# Antibody substitutions against a small CPxCG-related zinc finger protein

A lone phenylalanine offers the only aromatic ring at this site on a small CPxCG-related zinc finger protein from Halobacteria. Nearby lie charged helices and a short serine-leucine-alanine-threonine loop. Every structure and outcome here is computed, not measured.

Target: MACSACSEPTIAFLIPEEYREYAPVDTPAATLCTRCLTVDPEPDAVLEDPDFSRVSDAVPTSTHAAVPLALALDLASSLATNRAAIEDLLEAVERAGTDPLLAMDRLLADPEIDPQIDLERRRHQLEQFLY

Starting antibody Fv: VH: QVQLTESGPGLVAPSQSLSITCTVSGFSLTDYDVHWVRQPPGKGLEWLVVIGLGGSPDYNSALKSRLSISKDNSKSQVFLKMNSLQTDDTAMYYCARLELEDYWGQGTTLTVSS VL: DIELTQSPATLSVTPGDSVSLSCRASQSVRDYLHWYQQKSHESPRLLIKYATTLDSGIPSRFSGSGSGTDFTLSINSVETEDFGMYFCQQSLSVPWTFGGGTKLEIK

A model of the two together, with the target as the first chain:
């Protein structure tokens, strides 16, 4: 399935019930763009386990970390109104054993990743408001 | 120096439309959200809308059917439109940057009167 | 929508008094509660962010406390420049909402 923003390939994943309030629509599944990290709703059934390494080696392999990280990065496009949601999702990433700021730094270093927004500047803003 | 400046028509008749421009300087609209807030004379503040970095808006649902917002990053301008004005839309209209540090414009007064 | 109820509506004090202003939310806003001061013909000025954090340049006589649904702004030894309107504001959920305000006036 192609990304709505940049037309590159996407991967599909199920959204655990605990994170469905953070999805762009009330849907049990979403897609993650392998290039720009855009998250889109997925209305169809997700038949396979996601392989987040198809996006980047910087993305955690565990869905317990990768899903809340992907949702937080997508919500960061509107930081002021999504701040509480982003904090909750990044805390979930930490509970799953991943340093979310380090993961973002590794994504920024990946030449195959080209976000729609300035992720480097957004990462600095997230660090400032979390601490 | 971060600055936001609102400009609008001042006086508008009921049932017509409002267009207000927020001009920003000292920061890029690709880096910060911009909010609109209004304040009727002698009353409290009402949050209207935010426009995000990619241009996606999030509207106050009570006003969503009458509001639209857009921006031009290259001109450093945010545009607010409100349709079907009524006398109770009379207020001071502010644009603001409300992330990390607070910056508010001086506001522009809208009077809706026949 | 999350409603913020401020009390009292008006507080008349003499300079040097210490005062507390109350803000109650209709549901938990966690610590996403901010306090603003507004003087006549001026834009709002942020005083306290995230319930307890003093904004840069705000005098230490201002302080905030509370979490969840009950919040307090305290002014220790009110000065003449402190008279004006005070609003609480929540940023937990859209729409962002403001309280109705407390007017702090000279007795």
């Amino acid at each position: 399935m192609a990304c709505s923003a940049c037309s590159e390939p996407t991967i599909a994943f199920l959204i655990p019930e605990e994170y469905r309030e953070y999805a762009p629509v009330d849907t049990p599944a979403a897609t993650l763009c392998t290039r720009c990290l855009t998250v889109d709703p997925e209305p169809d059934a997700v038949l396979e386990d996601p392989d987040f390494s198809r996006v980047s080696d910087a993305v955690p392999t565990s869905t317990h970390a990768a899903v809340p990280l992907a949702l937080a990065l997508d919500l960061a496009s509107s930081l002021a109104t999504n701040r509480a949601a982003i904090e909750d999702l990044l805390e979930a990433v930490e509970r799953a054993g991943t340093d979310p700021l380090l993961a973002m730094d590794r994504l920024l270093a990946d030449p195959e990743i080209d976000p729609q927004i300035d992720l480097e500047r957004r990462r600095h803003q997230l660090e400032q408001f979390l601490y | 120096q971060v600055q936001l400046t609102e400009s609008g028509p001042g006086l508008v008749a009921p049932s017509q439309s409002l267009s207000i421009t927020c001009t920003v300087s000292g920061f890029s609209l690709t880096d910060y959200d911009v909010h609109w807030v209004r304040q009727p004379p002698g009353k409290g503040l009402e949050w209207l809308v935010v426009i995000g970095l990619g241009g996606s808006p999030d509207y106050n649902s009570a006003l969503k059917s009458r509001l639209s917002i857009s921006k031009d990053n290259s001109k450093s301008q945010v545009f607010l439109k409100m349709n079907s004005l009524q006398t109770d839309d009379t207020a001071m209209y502010y644009c603001a940057r409300l992330e990390l540090e607070d910056y508010w414009g001086q506001g522009t007064t809208l009077t809706v009167s026949s | 929508d999350i409603e913020l109820t401020q009390s009292p509506a008006t507080l008349s004090v003499t300079p040097g008094d210490s005062v507390s202003l109350s803000c109650r939310a209709s549901q938990s806003v966690r610590d996403y509660l901010h306090w603003y001061q507004q003087k006549s013909h001026e834009s709002p000025r942020l005083l306290i962010k995230y319930a307890t954090t003093l904004d840069s340049g705000i005098p230490s006589r201002f302080s905030g406390s509370g979490s969840g649904t009950d919040f307090t702004l305290s002014i220790n030894s009110v000065e003449t420049e402190d008279f004006g309107m005070y609003f609480c504001q929540q940023s937990l959920s859209v729409p962002w909402t403001f309280g109705g305000g407390t007017k702090l006036e000279i007795k």

Numbering is sequential along each chain. Antibody residues are marked heavy or light, and unmarked residues belong to the target.

## Heavy Thr30Asp/Gly52Ser

What do an added acid and hydroxyl do to the starting design? Predicted affinity increases, making this variant the running best. Heavy Gly52 in CDR-H2 only grazes Ser77 and Ser78, whereas serine rests against Ser78. Heavy position 30 makes no steady contact either way, so the serine is the likelier cause, though it is not tested alone.

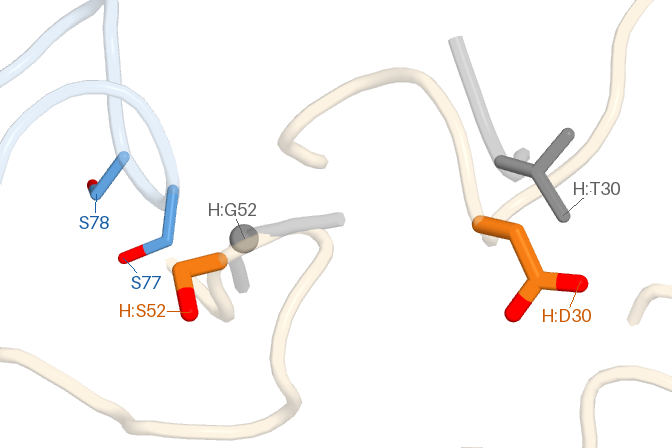
Heavy Thr30Asp/Gly52Ser with Ser77 and Ser78, showing old side chains gray, new ones orange and target residues blue. Only one of the repeated predictions is pictured each time, with dashes for its possible hydrogen bonds; the description keeps to bonds found in a majority of the models.

## Heavy Asp33Glu

Does one extra methylene in CDR-H1 matter? Predicted affinity increases sharply, and the substitution is kept. Aspartate hydrogen-bonds to the backbone of Ala80. Glutamate bonds to the backbones of both Leu79 and Ala80, lies against Ser78 and Leu79, and forms a salt bridge with Arg122. Its longer reach probably seats the carboxylate better against the loop.

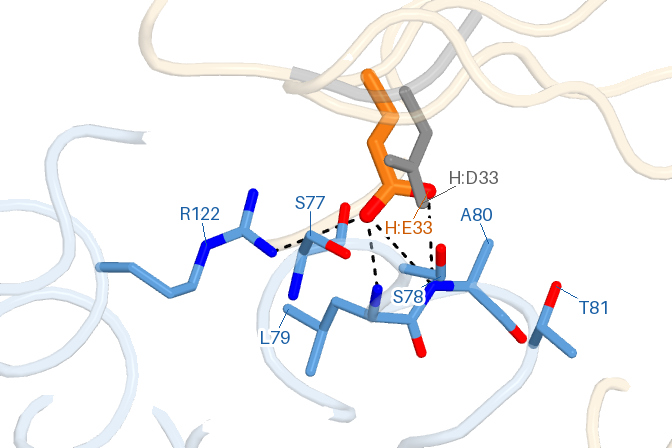
Heavy Asp33Glu with Ser78, Leu79, Ala80 and Arg122.

## Light Tyr50Leu/Leu92Ala

What happens when both side chains shrink? Predicted affinity holds about level, and the running best stays. Light Leu50 loses tyrosine's hydrogen bond to Arg83 but still leans on that residue, while light position 92 gives up a faint touch on Ala84. Neither lost contact appears essential.

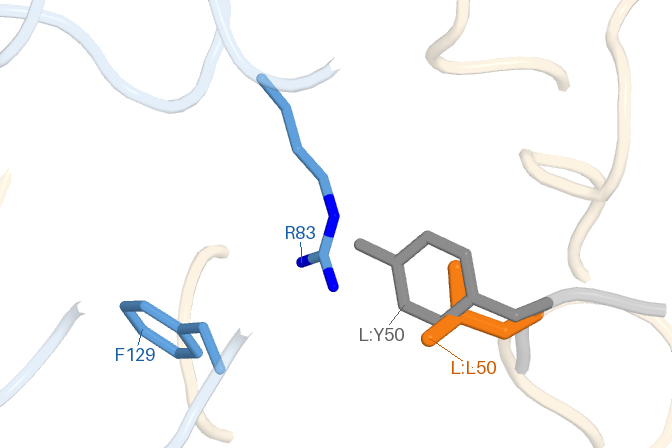
Light Tyr50Leu with Arg83 and Phe129.

## Heavy Leu100Pro

How does proline fare in CDR-H3? Predicted affinity decreases steeply. Leucine nestles against Gln125 and Phe129, but proline merely brushes Gln128. Salt bridges from heavy Glu33 and Glu99 to Arg122 also vanish, suggesting that the rigid ring reshapes the loop besides removing hydrophobic contact.

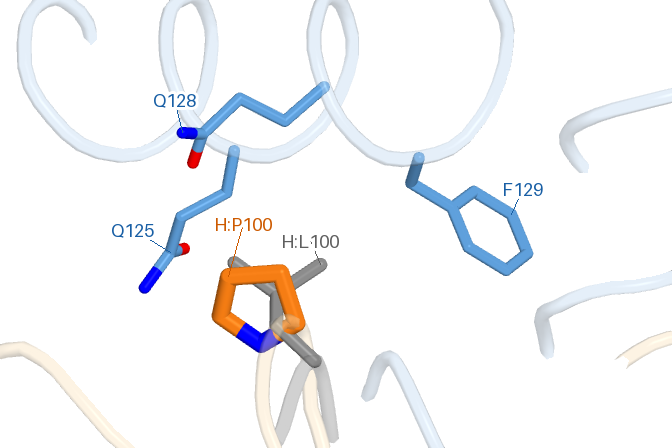
Heavy Leu100Pro with Gln125, Gln128 and Phe129.

## Heavy Asp30Thr/Gly54Ile

What comes of restoring threonine and replacing a CDR-H2 glycine? Predicted affinity increases, giving a new running best. Where glycine hardly reaches Ile117, heavy Ile54 fits against Ser77 and Gln116. That added surface plausibly explains the gain, since heavy position 30 still lacks a steady contact. Heavy Glu33 trades its Arg122 salt bridge for a hydrogen bond to Ser78.

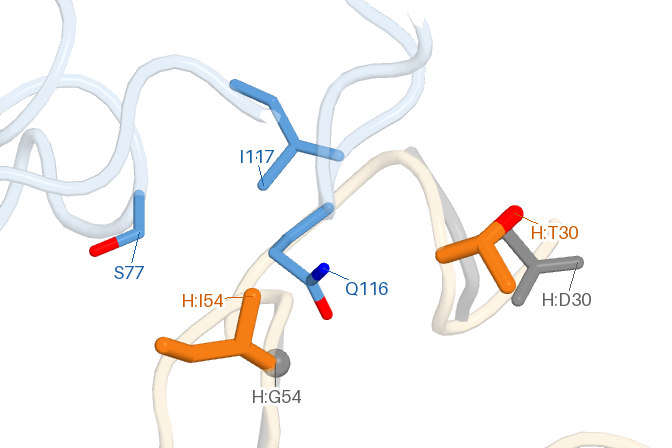
Heavy Asp30Thr/Gly54Ile with Ser77, Gln116 and Ile117.

## Heavy Glu33Asp/Ile54Ala

What if both residues are shortened? The result is a large decrease in predicted affinity. Aspartate misses the Leu79 backbone, alanine only skims Ser77, and heavy Leu53 loses its backbone hydrogen bond to Ser77. Both substitutions may contribute.

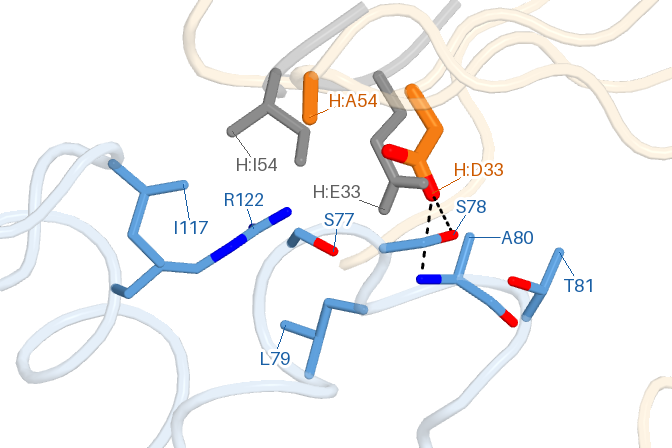
Heavy Glu33Asp/Ile54Ala with Ser77, Leu79 and Ala80.

## Heavy Glu33Trp/Asp58Asn

How do neutral residues compare with these acids? Predicted affinity decreases greatly. Heavy Glu33 normally hydrogen-bonds to the target loop, and heavy Asp58 to Thr81. The variant cannot be placed reliably, so its contacts offer no explanation, and crowding by tryptophan is only a guess.

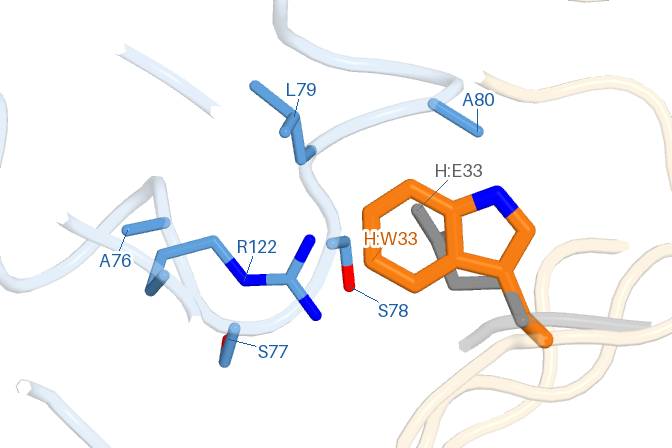
Heavy Glu33Trp with Ser78, Leu79 and Ala80.

## Heavy Glu99Asn/Leu100Ala

What does trimming two CDR-H3 side chains do? It decreases predicted affinity. Heavy Glu99 sits against Leu79 and Ala80, while asparagine scarcely meets Ala80. Heavy Ala100 keeps Phe129 but loses Gln125. Reduced packing at either position could be responsible.

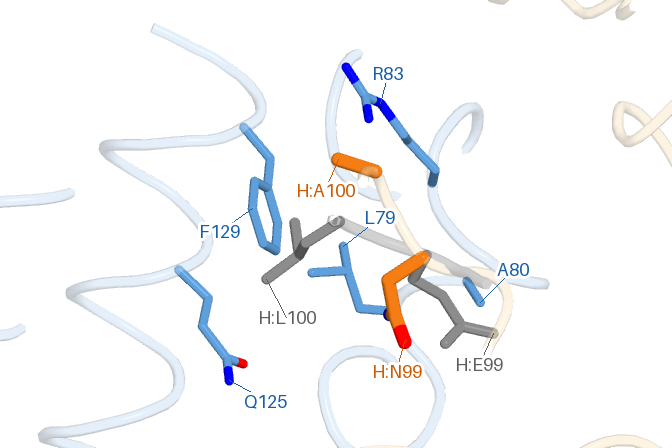
Heavy Glu99Asn/Leu100Ala with Leu79, Ala80, Gln125 and Phe129.

## Heavy Val50Lys/Glu99Met

What follows from adding a base and removing an acid? Predicted affinity is little changed, and the variant is not kept. Heavy Lys50 exchanges valine's Ala80 contact for a Ser78 hydrogen bond and contact with Thr81. Heavy Met99 only grazes Ala80, so gains and losses may cancel.

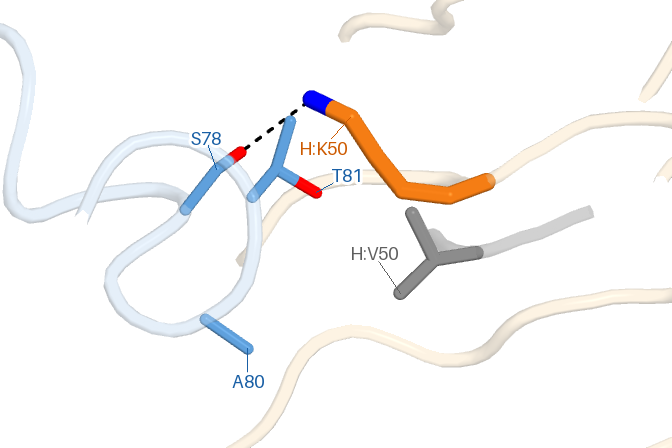
Heavy Val50Lys with Ser78, Ala80 and Thr81.

## Heavy Leu100Ile/light Tyr32Thr

How do two beta-branched residues perform? Predicted affinity decreases. Heavy Ile100 retains Gln125 and Phe129. In CDR-L1, light Tyr32 lies against Arg83 and Ala84 and hydrogen-bonds to Glu87, whereas threonine just brushes Arg83. This points to the missing tyrosine without clearing the isoleucine.

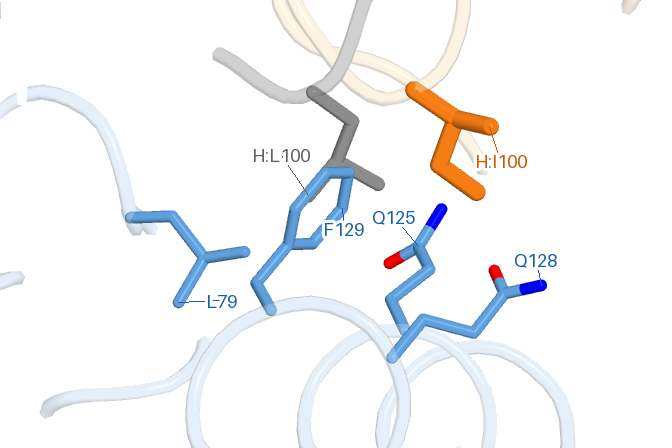
Heavy Leu100Ile with Gln125 and Phe129.

## Light Val94Tyr

What does another aromatic ring do in CDR-L3? Predicted affinity decreases sharply. Tyrosine keeps valine's contact with Thr81 and even adds a hydrogen bond, so its own contacts do not explain the drop. However, heavy Asp58 loses Thr81 and heavy Val50 loses Ala80, suggesting that the ring displaces its neighbours.

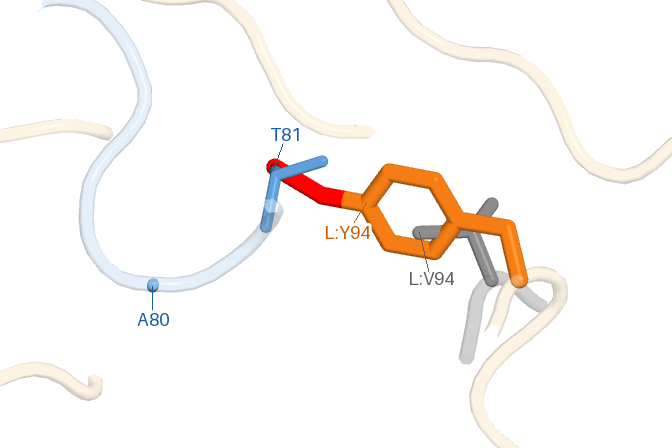
Light Val94Tyr with Ala80 and Thr81.

## Heavy Glu33Asp/Ile54Ser

How does aspartate fare when paired with serine? Predicted affinity decreases by a wide margin. Here heavy Asp33 retains glutamate's hydrogen bonds, so their presence alone is not enough. Heavy Ser54 hardly reaches Ser77, and heavy Leu53 again loses its backbone bond there. A loosened CDR-H2 may contribute, but the two substitutions cannot be separated.

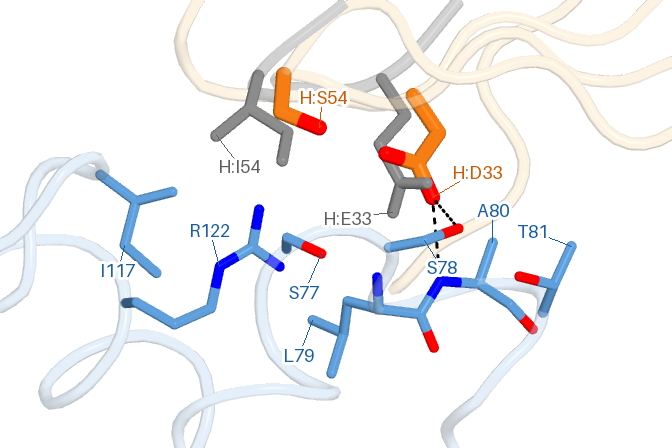
Heavy Glu33Asp/Ile54Ser with Ser77, Leu79 and Ala80.

## Heavy Asp31Phe/light Tyr32Ile

What if both positions turn hydrophobic? A decrease in predicted affinity follows. Heavy Phe31 removes a like-charge encounter with Asp118 but sacrifices the Arg121 salt bridge. Light Ile32 loses Ala84 and Glu87 and only skims Arg83. Either loss could matter.

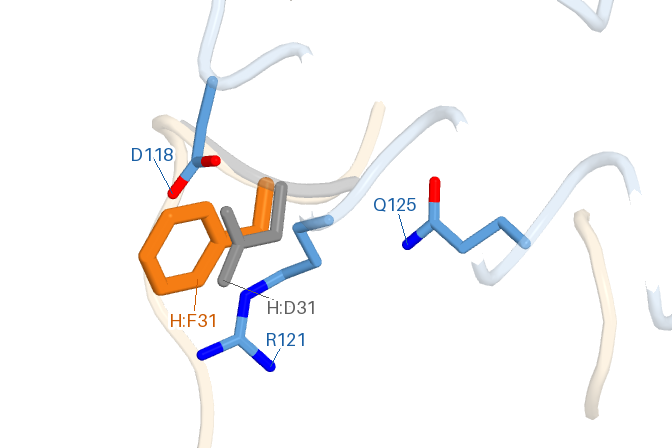
Heavy Asp31Phe with Asp118, Arg121 and Gln125.

## Light Tyr32Leu

What does leucine alone do here? Predicted affinity decreases. Leucine still rests on Arg83 but lacks the Ala84 contact and the Glu87 hydrogen bond. A new salt bridge from light Arg30 to Glu87 apparently cannot make up for tyrosine's broad ring and hydroxyl.

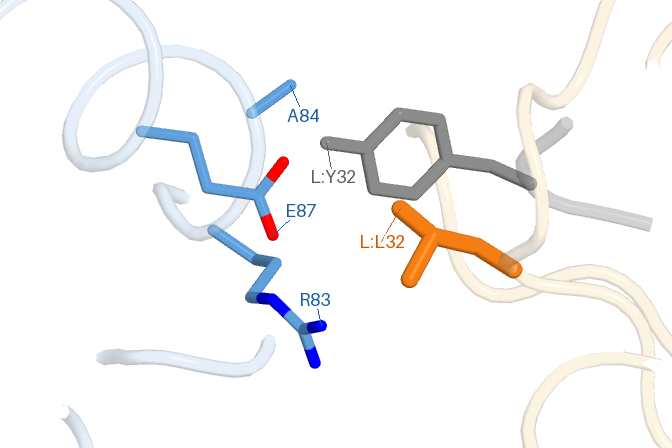
Light Tyr32Leu with Arg83, Ala84 and Glu87.

## Heavy Leu53Ser/light Tyr32Thr

How do small hydroxyl side chains serve at these positions? Predicted affinity decreases steeply. Heavy Leu53 bonds to the Ser77 backbone and fits against Ser77, Ile117 and Arg122, while serine keeps only faint contacts. Light Thr32 again loses tyrosine's hold. The drop exceeds that of the earlier light Thr32 variant, suggesting that heavy Leu53 matters too.

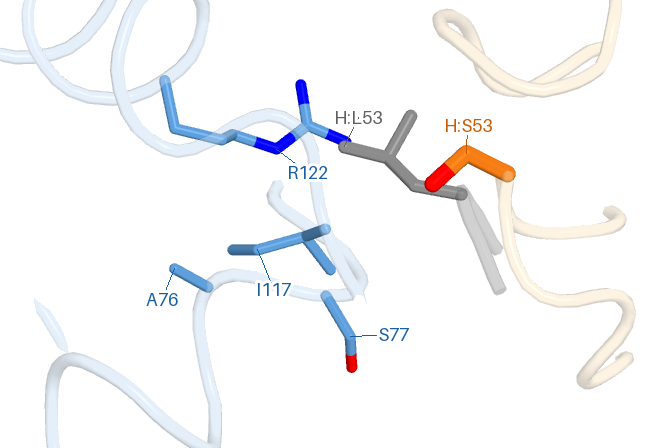
Heavy Leu53Ser with Ser77, Ile117 and Arg122.

## Heavy Asp58Glu

What does lengthening this CDR-H2 acid do? Predicted affinity stays about the same, and aspartate remains. Glutamate replaces the hydrogen bond to Thr81 with simple packing, seemingly an even trade.

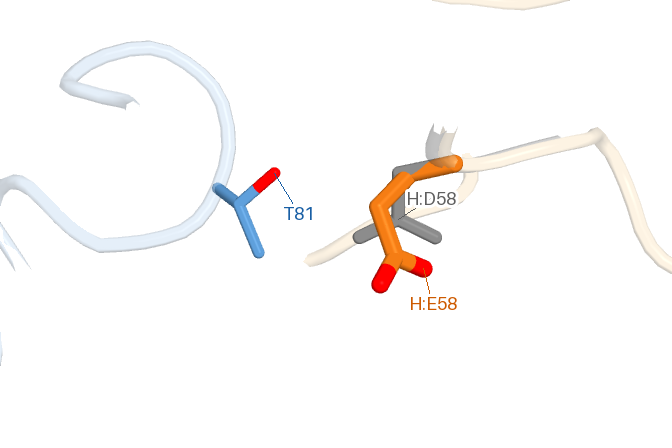
Heavy Asp58Glu with Thr81.

## Heavy Leu100Gln

How does an amide compare with leucine? Predicted affinity decreases. Glutamine hydrogen-bonds to Gln128 but leaves Gln125 and Phe129. A polar bond that competes with water probably repays less than covering the phenyl ring.

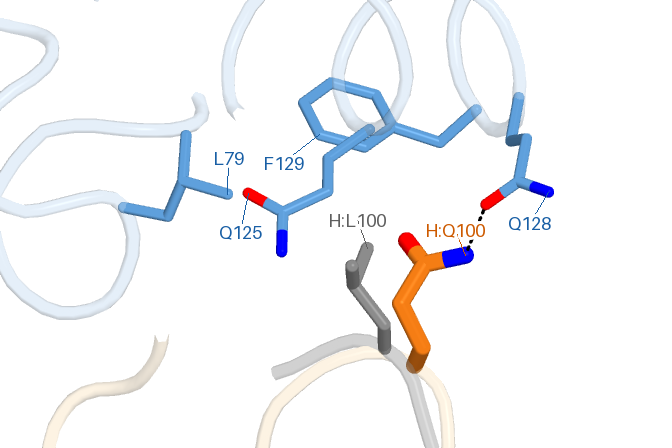
Heavy Leu100Gln with Gln125, Gln128 and Phe129.

## Heavy Asp33Glu/Gly52Ser/Gly54Ile

The best design overall carries these three substitutions. Its interface is modelled with confidence, and its predicted affinity is far above that of the start.

Final design: VH: QVQLTESGPGLVAPSQSLSITCTVSGFSLTDYEVHWVRQPPGKGLEWLVVISLIGSPDYNSALKSRLSISKDNSKSQVFLKMNSLQTDDTAMYYCARLELEDYWGQGTTLTVSS VL: DIELTQSPATLSVTPGDSVSLSCRASQSVRDYLHWYQQKSHESPRLLIKYATTLDSGIPSRFSGSGSGTDFTLSINSVETEDFGMYFCQQSLSVPWTFGGGTKLEIK

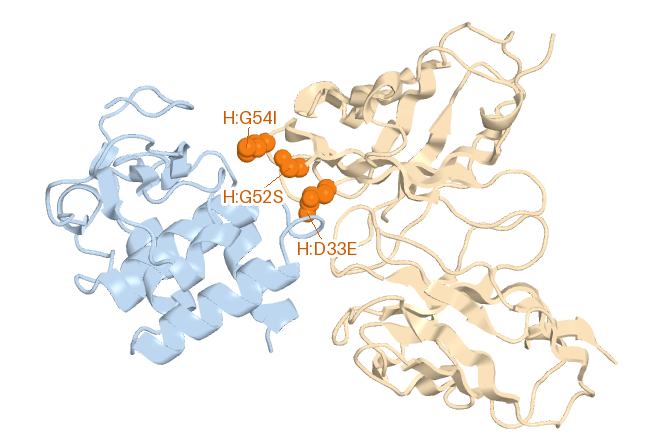
The final complex, with the target pale blue, the binder pale orange and side chains that differ from the start as orange spheres.

## What this target wants

The predictions favor a close fit around Ser77 through Thr81. Glutamate at heavy position 33, which hydrogen-bonds to the loop backbone, gives the clearest isolated gain. Bulky aliphatic residues at heavy positions 53 and 54 and serine at 52 also appear favored, although that evidence comes from paired substitutions.

On the helices, the predictions favor leucine at heavy position 100 against Gln125 and Phe129, and tyrosine at light position 32 across Arg83, Ala84 and Glu87. Light positions 50 and 92 seem more tolerant, and heavy position 58 accepts either acid.

They disfavor proline or glutamine at heavy position 100, smaller nonaromatic residues at light position 32, tyrosine at light position 94, and shortening heavy positions 33 and 54 together. A new hydrogen bond is no assurance of higher predicted affinity when existing packing is lost along the way.